# Antibody Fv edits against a DUF7683 domain-containing protein

Target, a DUF7683 domain-containing protein from Propionibacteriales: MRVKREIAAYGEDDEFVFAQEFPEEKISELRPLFDYGDDDELYAGAYEVTDDIRDRVAAILGIELKPDLSYYVEASEAAD

Starting Fv, numbered sequentially along each chain: VH: QVQLVESGPALVKPTQTLTLTCSFSGFFLSNLRIKVSWIRQPPGKALEWLALIGHLDKKTYSSSLKTRLTISKDTSKSQVVLTMTNMDPVDTATYYCARTESLSPNTGDALVLWGRGTLVTVSS VL: QPVLTQPPSASGTPGQRVTISCSGSSSNIGDNPVSWYQQVPGTAPKLLIYGNSERASGVPDRFSGSKSATSASLAISGLQSEDEADYYCAAYLGSGSKEFVFGGGTKLTVL

In silico complex, binder last:
């Protein structure tokens, strides 16, 4: 089983808008920004990109985060 | 490889509260876009959708049963829990949990992977 | 009291084409994609068709779905004995209440 890493965007009414896959190796850079407890691989939860870390997450992932969307770092099963 | 397993089977008395747990194996319930529904089927009768817990824990209930149902998700345990209050013999059914997903853009959600089902019997 | 109307039964002989209808309204089938489920007696349902006409993984191409206005149809060509099962249509009301609604089911007998 392969794990896909995505940053996911949500809009009004918590409606999913889009997601963008990012490389697994970015997890080591993202991990310190989140309160992950025992989930050091960031598998079990969806991790909210709060305002205080938004710029750092954007820089790590090389993407622009739109100010009116909520973003989460998510993991899922990948198709083979 | 991915499996959903309902708790049970259960025998409850009229007026009691039913609690069912849907446990996931073989994948992560960490993606808040993964939705889970509960569906029931009385013996010899049609499928009836009960509830959905969706992205960001958004919850939707069958409008006819809304006052009796509560759904919740515990991603750390890979579990979804349904409670149904004030059980009655007409609620005797097989209860299923199912992964709900939009498989392609503009195709809407479908019940893409079903558990094996669990029999709930309500009798005095 | 299912929201969507299906014939309670259908039948055919091996090799034939059979169709199962699913009737609704503008607010369910009209505005929302339809999915179809197969339930072999004693087992859980499994997804056959989603998005009106898309086959789920592993579903043979002799199963097809279509929608016109407020009605949907499941067609099974080259009917085989293992196709004997109950078939349910459903719609996810994503444009409105975000509920699933089901048809009453159709028992398909292969003669």
């Amino acid at each position: 089983m392969r794990v896909k890493r995505e940053i996911a965007a949500y809009g009004e009414d918590d409606e999913f808008v889009f997601a963008q896959e990012f490389p697994e190796e970015k997890i080591s850079e993202l991990r310190p920004l989140f309160d992950y407890g025992d989930d050091d691989e960031l598998y079990a939860g969806a991790y909210e990109v709060t305002d205080d870390i938004r710029d750092r997450v954007a820089a790590i992932l090389g993407i622009e985060l739109k100010p009116d969307l909520s973003y989460y770092v998510e993991a899922s099963e990948a198709a083979d | 490889q991915v499996q959903l397993v309902e708790s049970g089977p259960a025998l409850v008395k009229p007026t009691q509260t039913l609690t069912l747990t849907c446990s996931f194996s073989g994948f992560f319930l960490s993606n808040l876009r993964i939705k889970v529904s509960w569906i029931r089927q009385p013996p010899g009768k049609a499928l009836e959708w009960l509830a959905l817990i969706g992205h960001l824990d958004k919850k939707t209930y069958s409008s006819s049963l809304k006052t009796r149902l509560t759904i919740s998700k515990d991603t750390s345990k890979s579990q979804v829990v349904l409670t149904m209050t004030n059980m009655d013999p007409v609620d005797t059914a097989t209860y299923y949990c199912a992964r709900t997903e939009s498989l392609s853009p503009n195709t809407g959600d479908a019940l893409v992977l079903w558990g094996r089902g669990t029999l709930v019997t309500v009798s005095s | 009291q299912p929201v969507l109307t299906q014939p309670p039964s259908a039948s055919g002989t091996p090799g034939q084409r059979v169709t199962i209808s699913c009737s609704g309204s503008s607010s369910n089938i009209g505005d929302n994609p339809v999915s179809w489920y197969q339930q072999v007696p004693g087992t859980a349902p499994k997804l056959l068709i989603y998005g009106n006409s898309e086959r789920a993984s592993g579903v043979p191409d002799r199963f097809s779905g279509s929608k016109s206005a407020t009605s949907a149809s499941l067609a099974i060509s080259g009917l085989q004995s293992e196709d004997e099962a109950d078939y349910y249509c459903a719609a996810y009301l994503g444009s409105g209440s975000k509920e699933f609604v089901f048809g009453g089911g159709t028992k398909l007998t292969v003669l």

All structures, and every gain, loss or tie described here, are computational estimates rather than measurements.

## 1. H:p.Arg33Leu

In the H:p.Arg33Leu variant, predicted recognition of the target is poorer than in the starting design, the current lead. (H: and L: mark the binder's heavy and light chains; unprefixed residues are the target's.) The edit removes a positive charge from CDR-H1. Neither design docks reliably, so contacts cannot explain the decline.

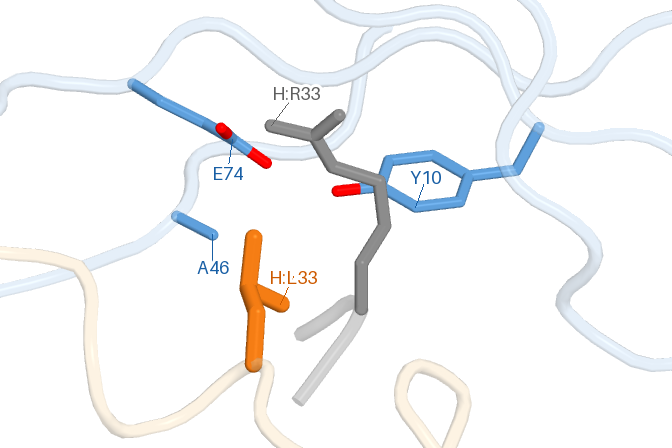
H:p.Arg33Leu near Tyr10, Ala46 and Glu74, with the old binder overlaid on the new pose (old side chain gray, new orange, target residues blue). These views use one predicted model apiece and draw its polar contacts as dashes; the text follows the consensus of the predictions, so the two can differ.

## 2. H:p.Ser30Val + H:p.Arg33Tyr

Seemingly, this candidate's predicted affinity is lower than the current lead's. Both edits make CDR-H1 more hydrophobic. The pose remains uncertain, and their effects cannot be separated.

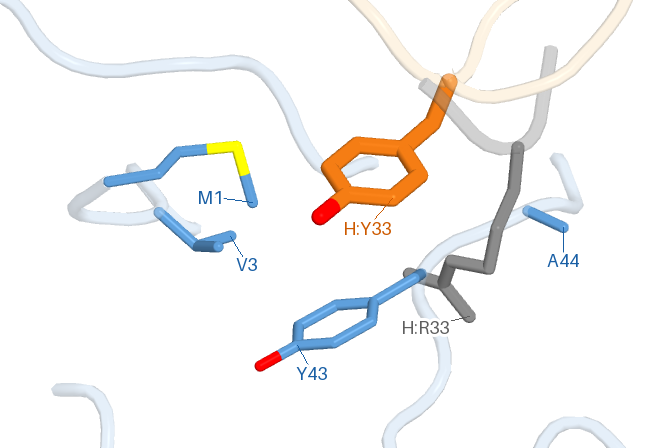
H:p.Arg33Tyr near Met1, Val3, Tyr43 and Ala44, with the old binder overlaid on the new pose.

## 3. H:p.Arg33Ser + H:p.Lys58Trp

With H:p.Arg33Ser + H:p.Lys58Trp, binding is expected to decrease relative to the current lead. Again, no dependable pose emerges. CDR-H1 and CDR-H2 each lose a positive charge, which may be unfavorable against this acidic target.

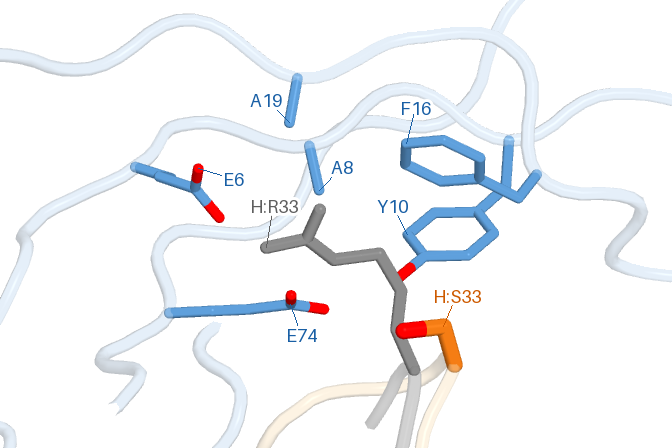
H:p.Arg33Ser with Glu6, Tyr10, Phe16 and Glu74.

## 4. H:p.Phe27Trp + H:p.Asn106Met

Our model estimates that H:p.Phe27Trp + H:p.Asn106Met greatly boosts binding, and this candidate becomes the current lead. A well-defined pose now appears. In CDR-H1, the larger ring of H:Trp27 rests against Met1 and Glu77. In CDR-H3, H:Met106 lies against Glu15 and forms a backbone-to-backbone hydrogen bond with Phe16. This comparison alone cannot apportion the gain.

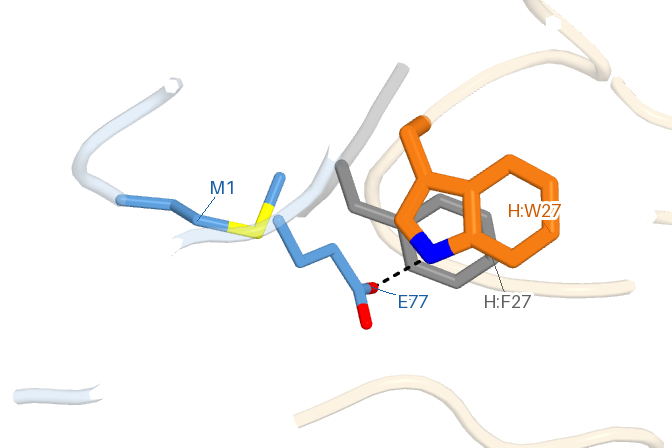
H:p.Phe27Trp with Met1 and Glu77.

## 5. H:p.Trp27Phe

Predicted binding strength for the H:p.Trp27Phe reversion is far lower than for the current lead. The smaller ring keeps Glu77 but loses Met1, and the pose shifts. H:Asn31 loses its contacts with Glu74 and Ala75, and H:Arg33 its hydrogen bond to Tyr10. New contacts, from H:Leu32 to Ala46 and from H:His55 to Tyr10 and Glu15, apparently do not compensate. Because H:Met106 is still present, this isolates the value of tryptophan, whose broad ring probably steadies CDR-H1 on the target.

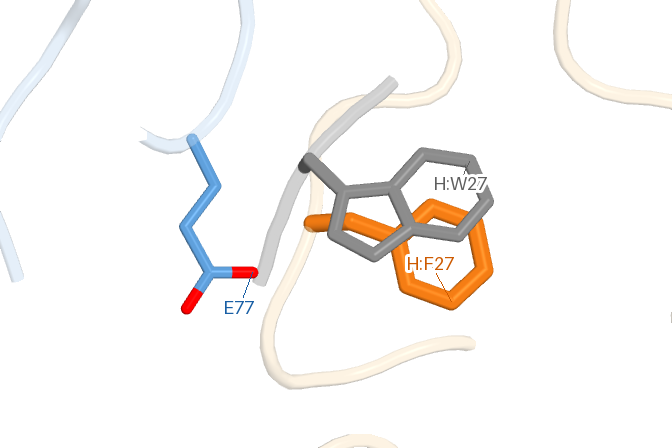
H:p.Trp27Phe beside Glu77, with the old binder overlaid on the new pose.

## 6. H:p.Asn31Thr

In the H:p.Asn31Thr variant, modelled recognition is poorer than in the current lead. This CDR-H1 asparagine sits against Glu74 and hydrogen-bonds to the Ala75 backbone, whereas the shorter, branched threonine makes no lasting contact.

The pose moves: H:Ser30 trades its bond to Ala75 for one to Glu74, H:Leu32 leaves Tyr10 and the Glu74 backbone for Ala46, and H:Lys35 gains a salt bridge with Glu15. The asparagine amide probably keeps the loop aligned with the target strand.

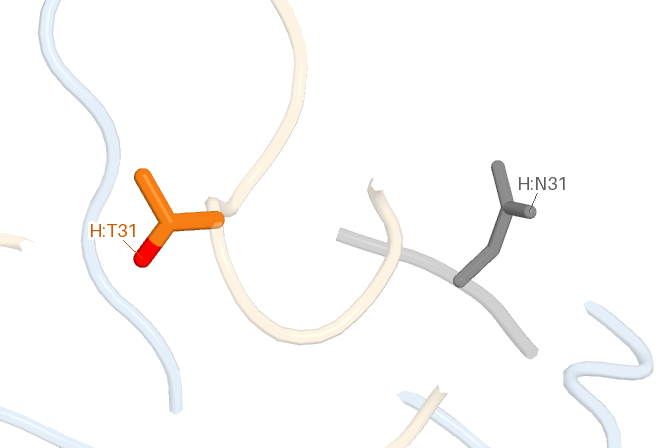
H:p.Asn31Thr, with the old binder overlaid on the new pose and no target residue close enough to draw.

## 7. H:p.His55Val

The computed affinity of H:p.His55Val is higher than the current lead's, and the edit is carried forward. In CDR-H2, histidine presses on Gly45 and Ala46 and hydrogen-bonds to the Ala46 backbone. Valine only grazes Ala44, Gly45 and Ala46, while H:Phe28 gains contact with Val3. A compact side chain may fit this target loop more easily, although the contacts do not clearly explain the gain.

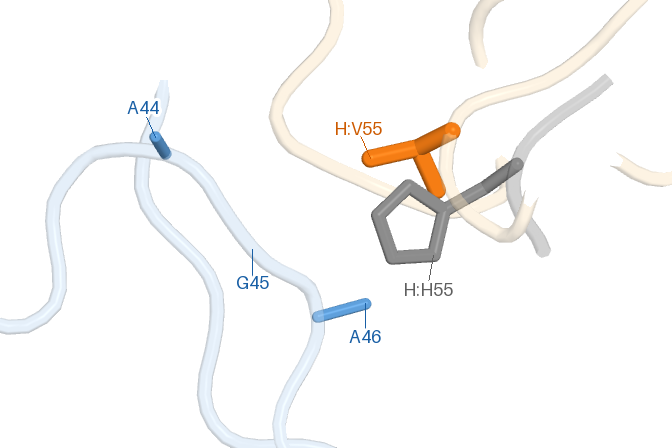
H:p.His55Val with Ala44, Gly45 and Ala46.

## 8. H:p.Arg33His + H:p.Met106His

Once H:p.Arg33His + H:p.Met106His is introduced, binding is expected to fall sharply relative to the current lead. No reliable pose remains. In the lead, H:Arg33 forms salt bridges with Glu6 and Glu74, hydrogen-bonds to Tyr10 and lies against Tyr10 and Phe16. Histidine, shorter and mostly uncharged, is unlikely to reproduce this network. That fits the earlier declines whenever this arginine is replaced, but the edit at H:Met106, beside Glu15 and Phe16, may also contribute.

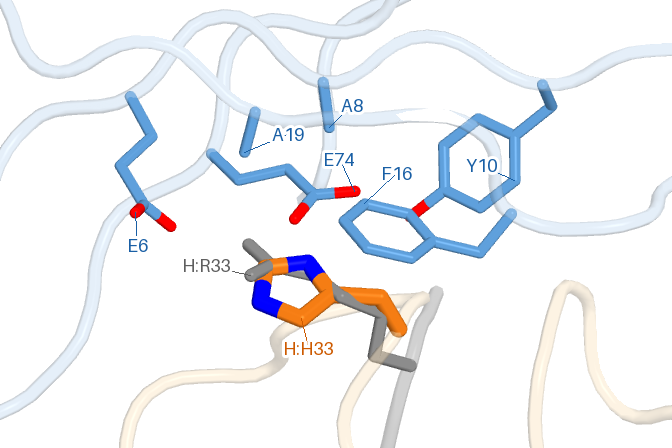
H:p.Arg33His with Glu6, Tyr10, Phe16 and Glu74.

## 9. L:p.Tyr92Leu

Our model estimates that L:p.Tyr92Leu greatly diminishes binding relative to the current lead. The pose becomes uncertain, although this CDR-L3 tyrosine has no persistent target contact to lose. Its ring may instead support neighboring loops or the pairing of the chains.

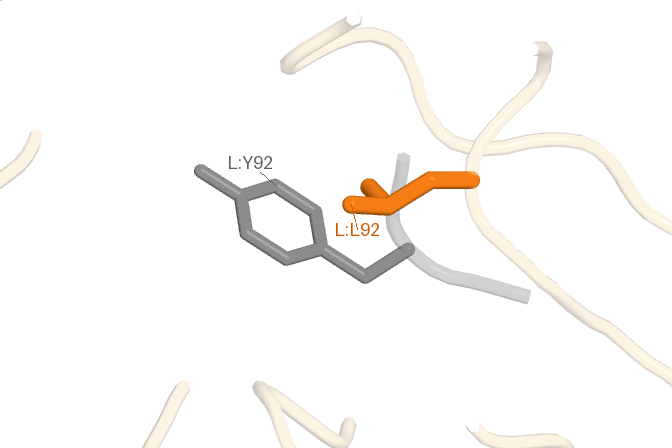
L:p.Tyr92Leu overlaid on the earlier design's pose, with no target residue close enough to draw.

## 10. H:p.Leu32Ile + H:p.Val55Arg

Binding for this candidate is predicted to be far weaker than for the current lead, and docking is no longer reliable. In the lead, H:Leu32 nestles against Tyr10 and Tyr72, with its backbone hydrogen-bonded to Glu74. Isoleucine branches closer to the backbone and could disturb this fit. Equally, a long, charged arginine could crowd the Ala44–Ala46 loop that H:Val55 only brushes. Neither edit is isolated.

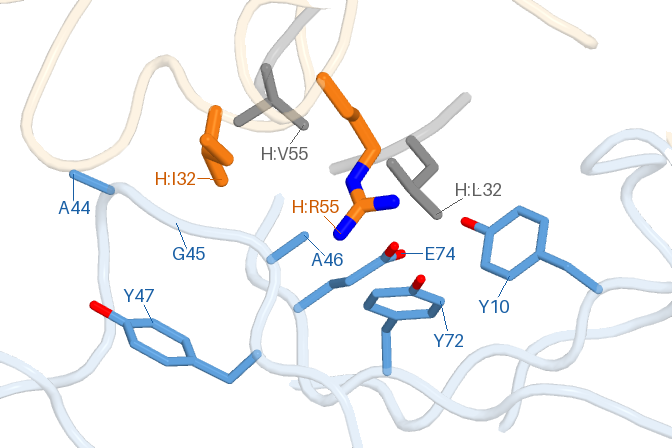
H:p.Leu32Ile + H:p.Val55Arg overlaid on the earlier design's pose, near Tyr10, Ala44, Gly45, Ala46, Tyr72 and Glu74.

## 11. L:p.Lys98Arg

In the L:p.Lys98Arg variant, predicted recognition is about equal to that of the current lead, which keeps its lysine. This CDR-L3 residue forms a salt bridge with Asp13 and a hydrogen bond to its backbone. Arginine pairs with Asp14 instead, suggesting that either positive side chain can serve these adjacent aspartates.

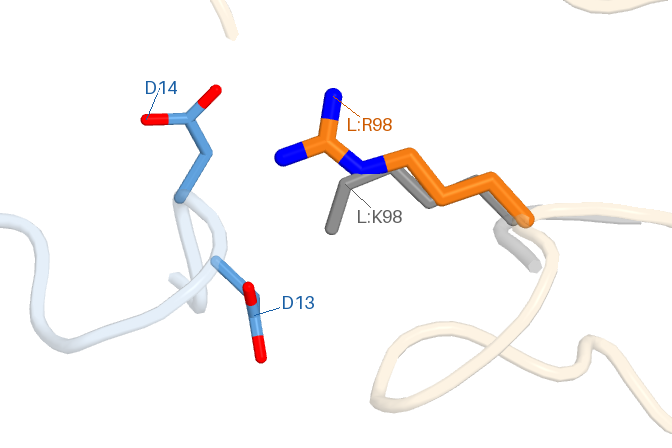
L:p.Lys98Arg with Asp13 and Asp14.

## 12. H:p.Ser30Asn

Modelled affinity for H:p.Ser30Asn is higher than for the current lead, so this candidate takes its place. The CDR-H1 serine hydrogen-bonds to the Ala75 backbone. Asparagine keeps that bond, adds one to the Tyr43 backbone and touches Ala44. Its longer amide side chain bridges the target's strand and loop, which probably outweighs the lost contact between H:Phe28 and Val3.

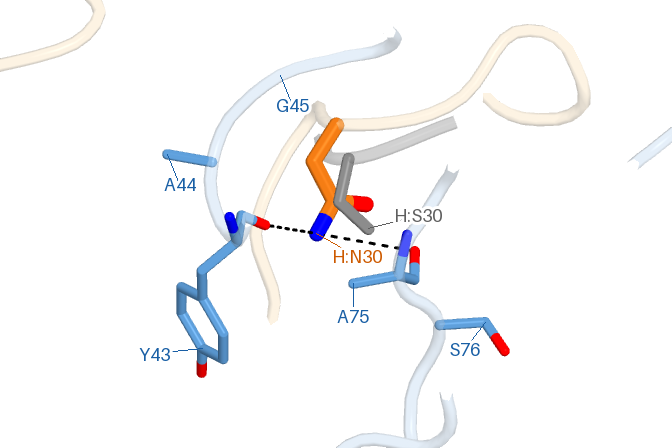
H:p.Ser30Asn with Tyr43, Ala44 and Ala75.

## 13. H:p.Met106Asn

With the H:p.Met106Asn reversion, binding is expected to stay about level with the current lead, and methionine is retained. Asparagine gives up the packing against Glu15 but preserves the backbone hydrogen bond with Phe16. The main chain thus seems to matter more than the side chain here, supporting H:Trp27 as the main source of candidate 4's gain.

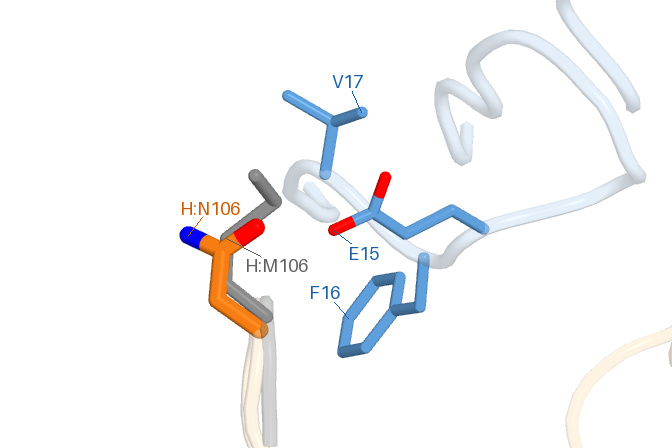
H:p.Met106Asn with Glu15, Phe16 and Val17.

## 14. H:p.Leu56Gly

Our model estimates that H:p.Leu56Gly greatly diminishes binding relative to the current lead. The CDR-H2 leucine covers Tyr72, whereas glycine makes no stable contact, and H:Asn30 also loses its bond to Ala75. Removing the side chain probably exposes the aromatic ring and loosens the loop.

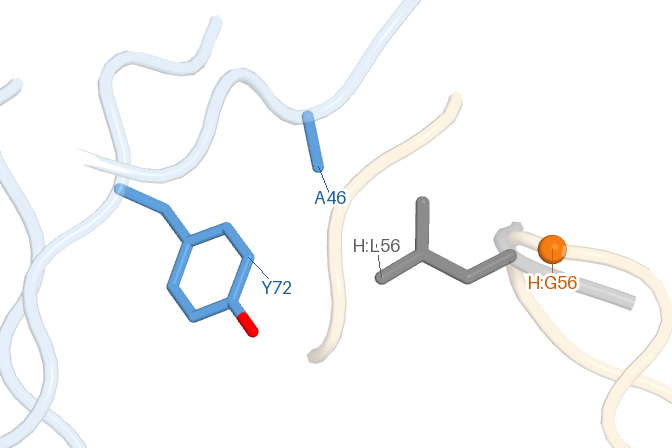
H:p.Leu56Gly with Ala46 and Tyr72.

## 15. H:p.Phe28Tyr + H:p.Arg99Tyr

Predicted binding strength for this candidate is far lower than for the current lead, with no trustworthy pose. In the lead, H:Phe28 in CDR-H1 rests on Met1 and Tyr43, and H:Arg99 in CDR-H3 forms a salt bridge with Glu77. One edit adds a hydroxyl and the other removes a charge, and this comparison cannot separate them.

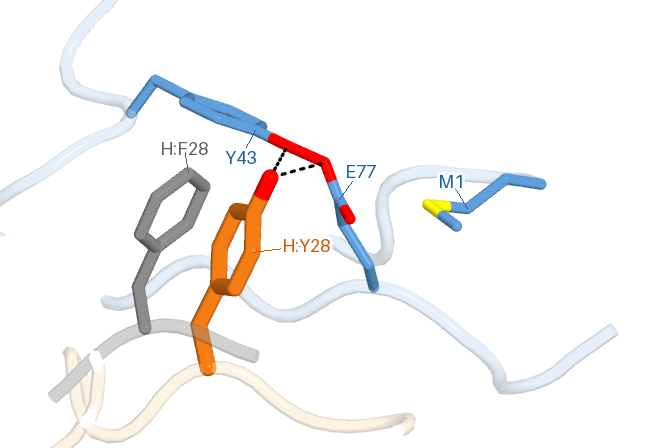
H:p.Phe28Tyr with Met1, Tyr43 and Glu77.

## 16. H:p.Phe28Tyr

With H:p.Phe28Tyr alone, predicted recognition roughly matches the current lead, which is retained. Tyrosine rests on Met1 and Tyr43 as phenylalanine does, so the hydroxyl appears tolerated. This implicates H:p.Arg99Tyr in the preceding decline, plausibly through loss of the Glu77 salt bridge.

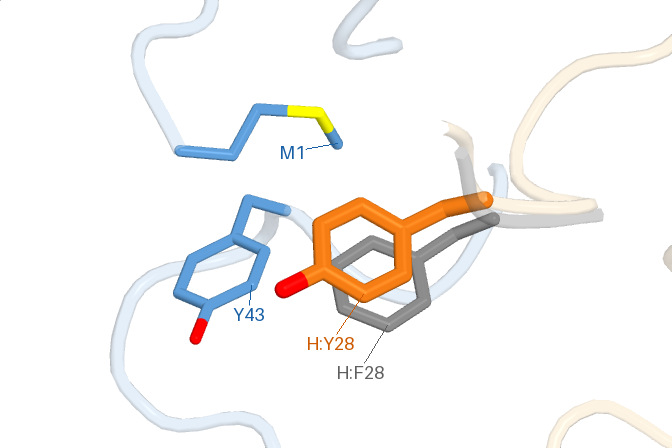
H:p.Phe28Tyr with Met1 and Tyr43.

## Final design and target preferences

The best design is candidate 12, carrying H:p.Phe27Trp + H:p.Ser30Asn + H:p.His55Val + H:p.Asn106Met. It has a confidently modelled interface and is predicted to bind far better than the starting Fv.

Final sequence: VH: QVQLVESGPALVKPTQTLTLTCSFSGWFLNNLRIKVSWIRQPPGKALEWLALIGVLDKKTYSSSLKTRLTISKDTSKSQVVLTMTNMDPVDTATYYCARTESLSPMTGDALVLWGRGTLVTVSS VL: QPVLTQPPSASGTPGQRVTISCSGSSSNIGDNPVSWYQQVPGTAPKLLIYGNSERASGVPDRFSGSKSATSASLAISGLQSEDEADYYCAAYLGSGSKEFVFGGGTKLTVL

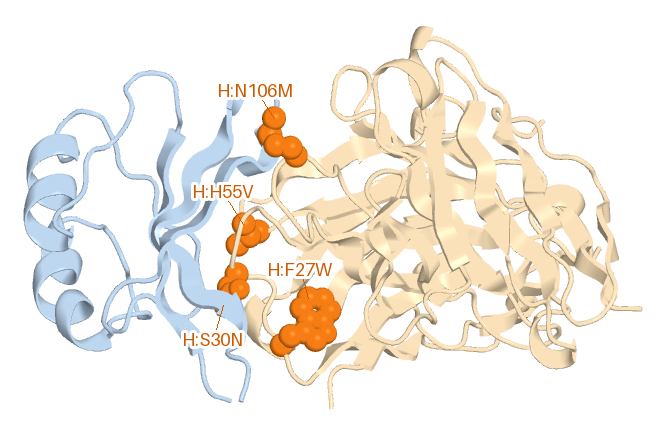
The final complex, with the target pale blue, the binder pale orange and side chains that differ from the start as orange spheres.

The predictions favor an interface centered on CDR-H1. They prefer tryptophan at H:27 against Glu77, and accept phenylalanine or tyrosine at H:28 against Met1 and Tyr43. Asparagines at H:30 and H:31 suit the target backbone around Ala75. Leucines at H:32 and H:56 cover the Tyr10 and Tyr72 patch, and a compact valine is favored at H:55.

Positive side chains meet the acidic surface: H:Arg33 pairs with Glu6 and Glu74, H:Arg99 with Glu77, H:Lys58 with Asp14, and lysine or arginine at L:98 with Asp13 or Asp14. In CDR-H3, H:Ser102 and H:Pro105 lie against Phe16, while either methionine or asparagine at H:106 supports the backbone bond to it.

The predictions disfavor replacing H:Arg33 or H:Arg99, shrinking H:Trp27, H:Asn31 or H:Leu56, and combining isoleucine at H:32 with arginine at H:55. They also favor keeping L:Tyr92, even though it makes no steady contact with the target.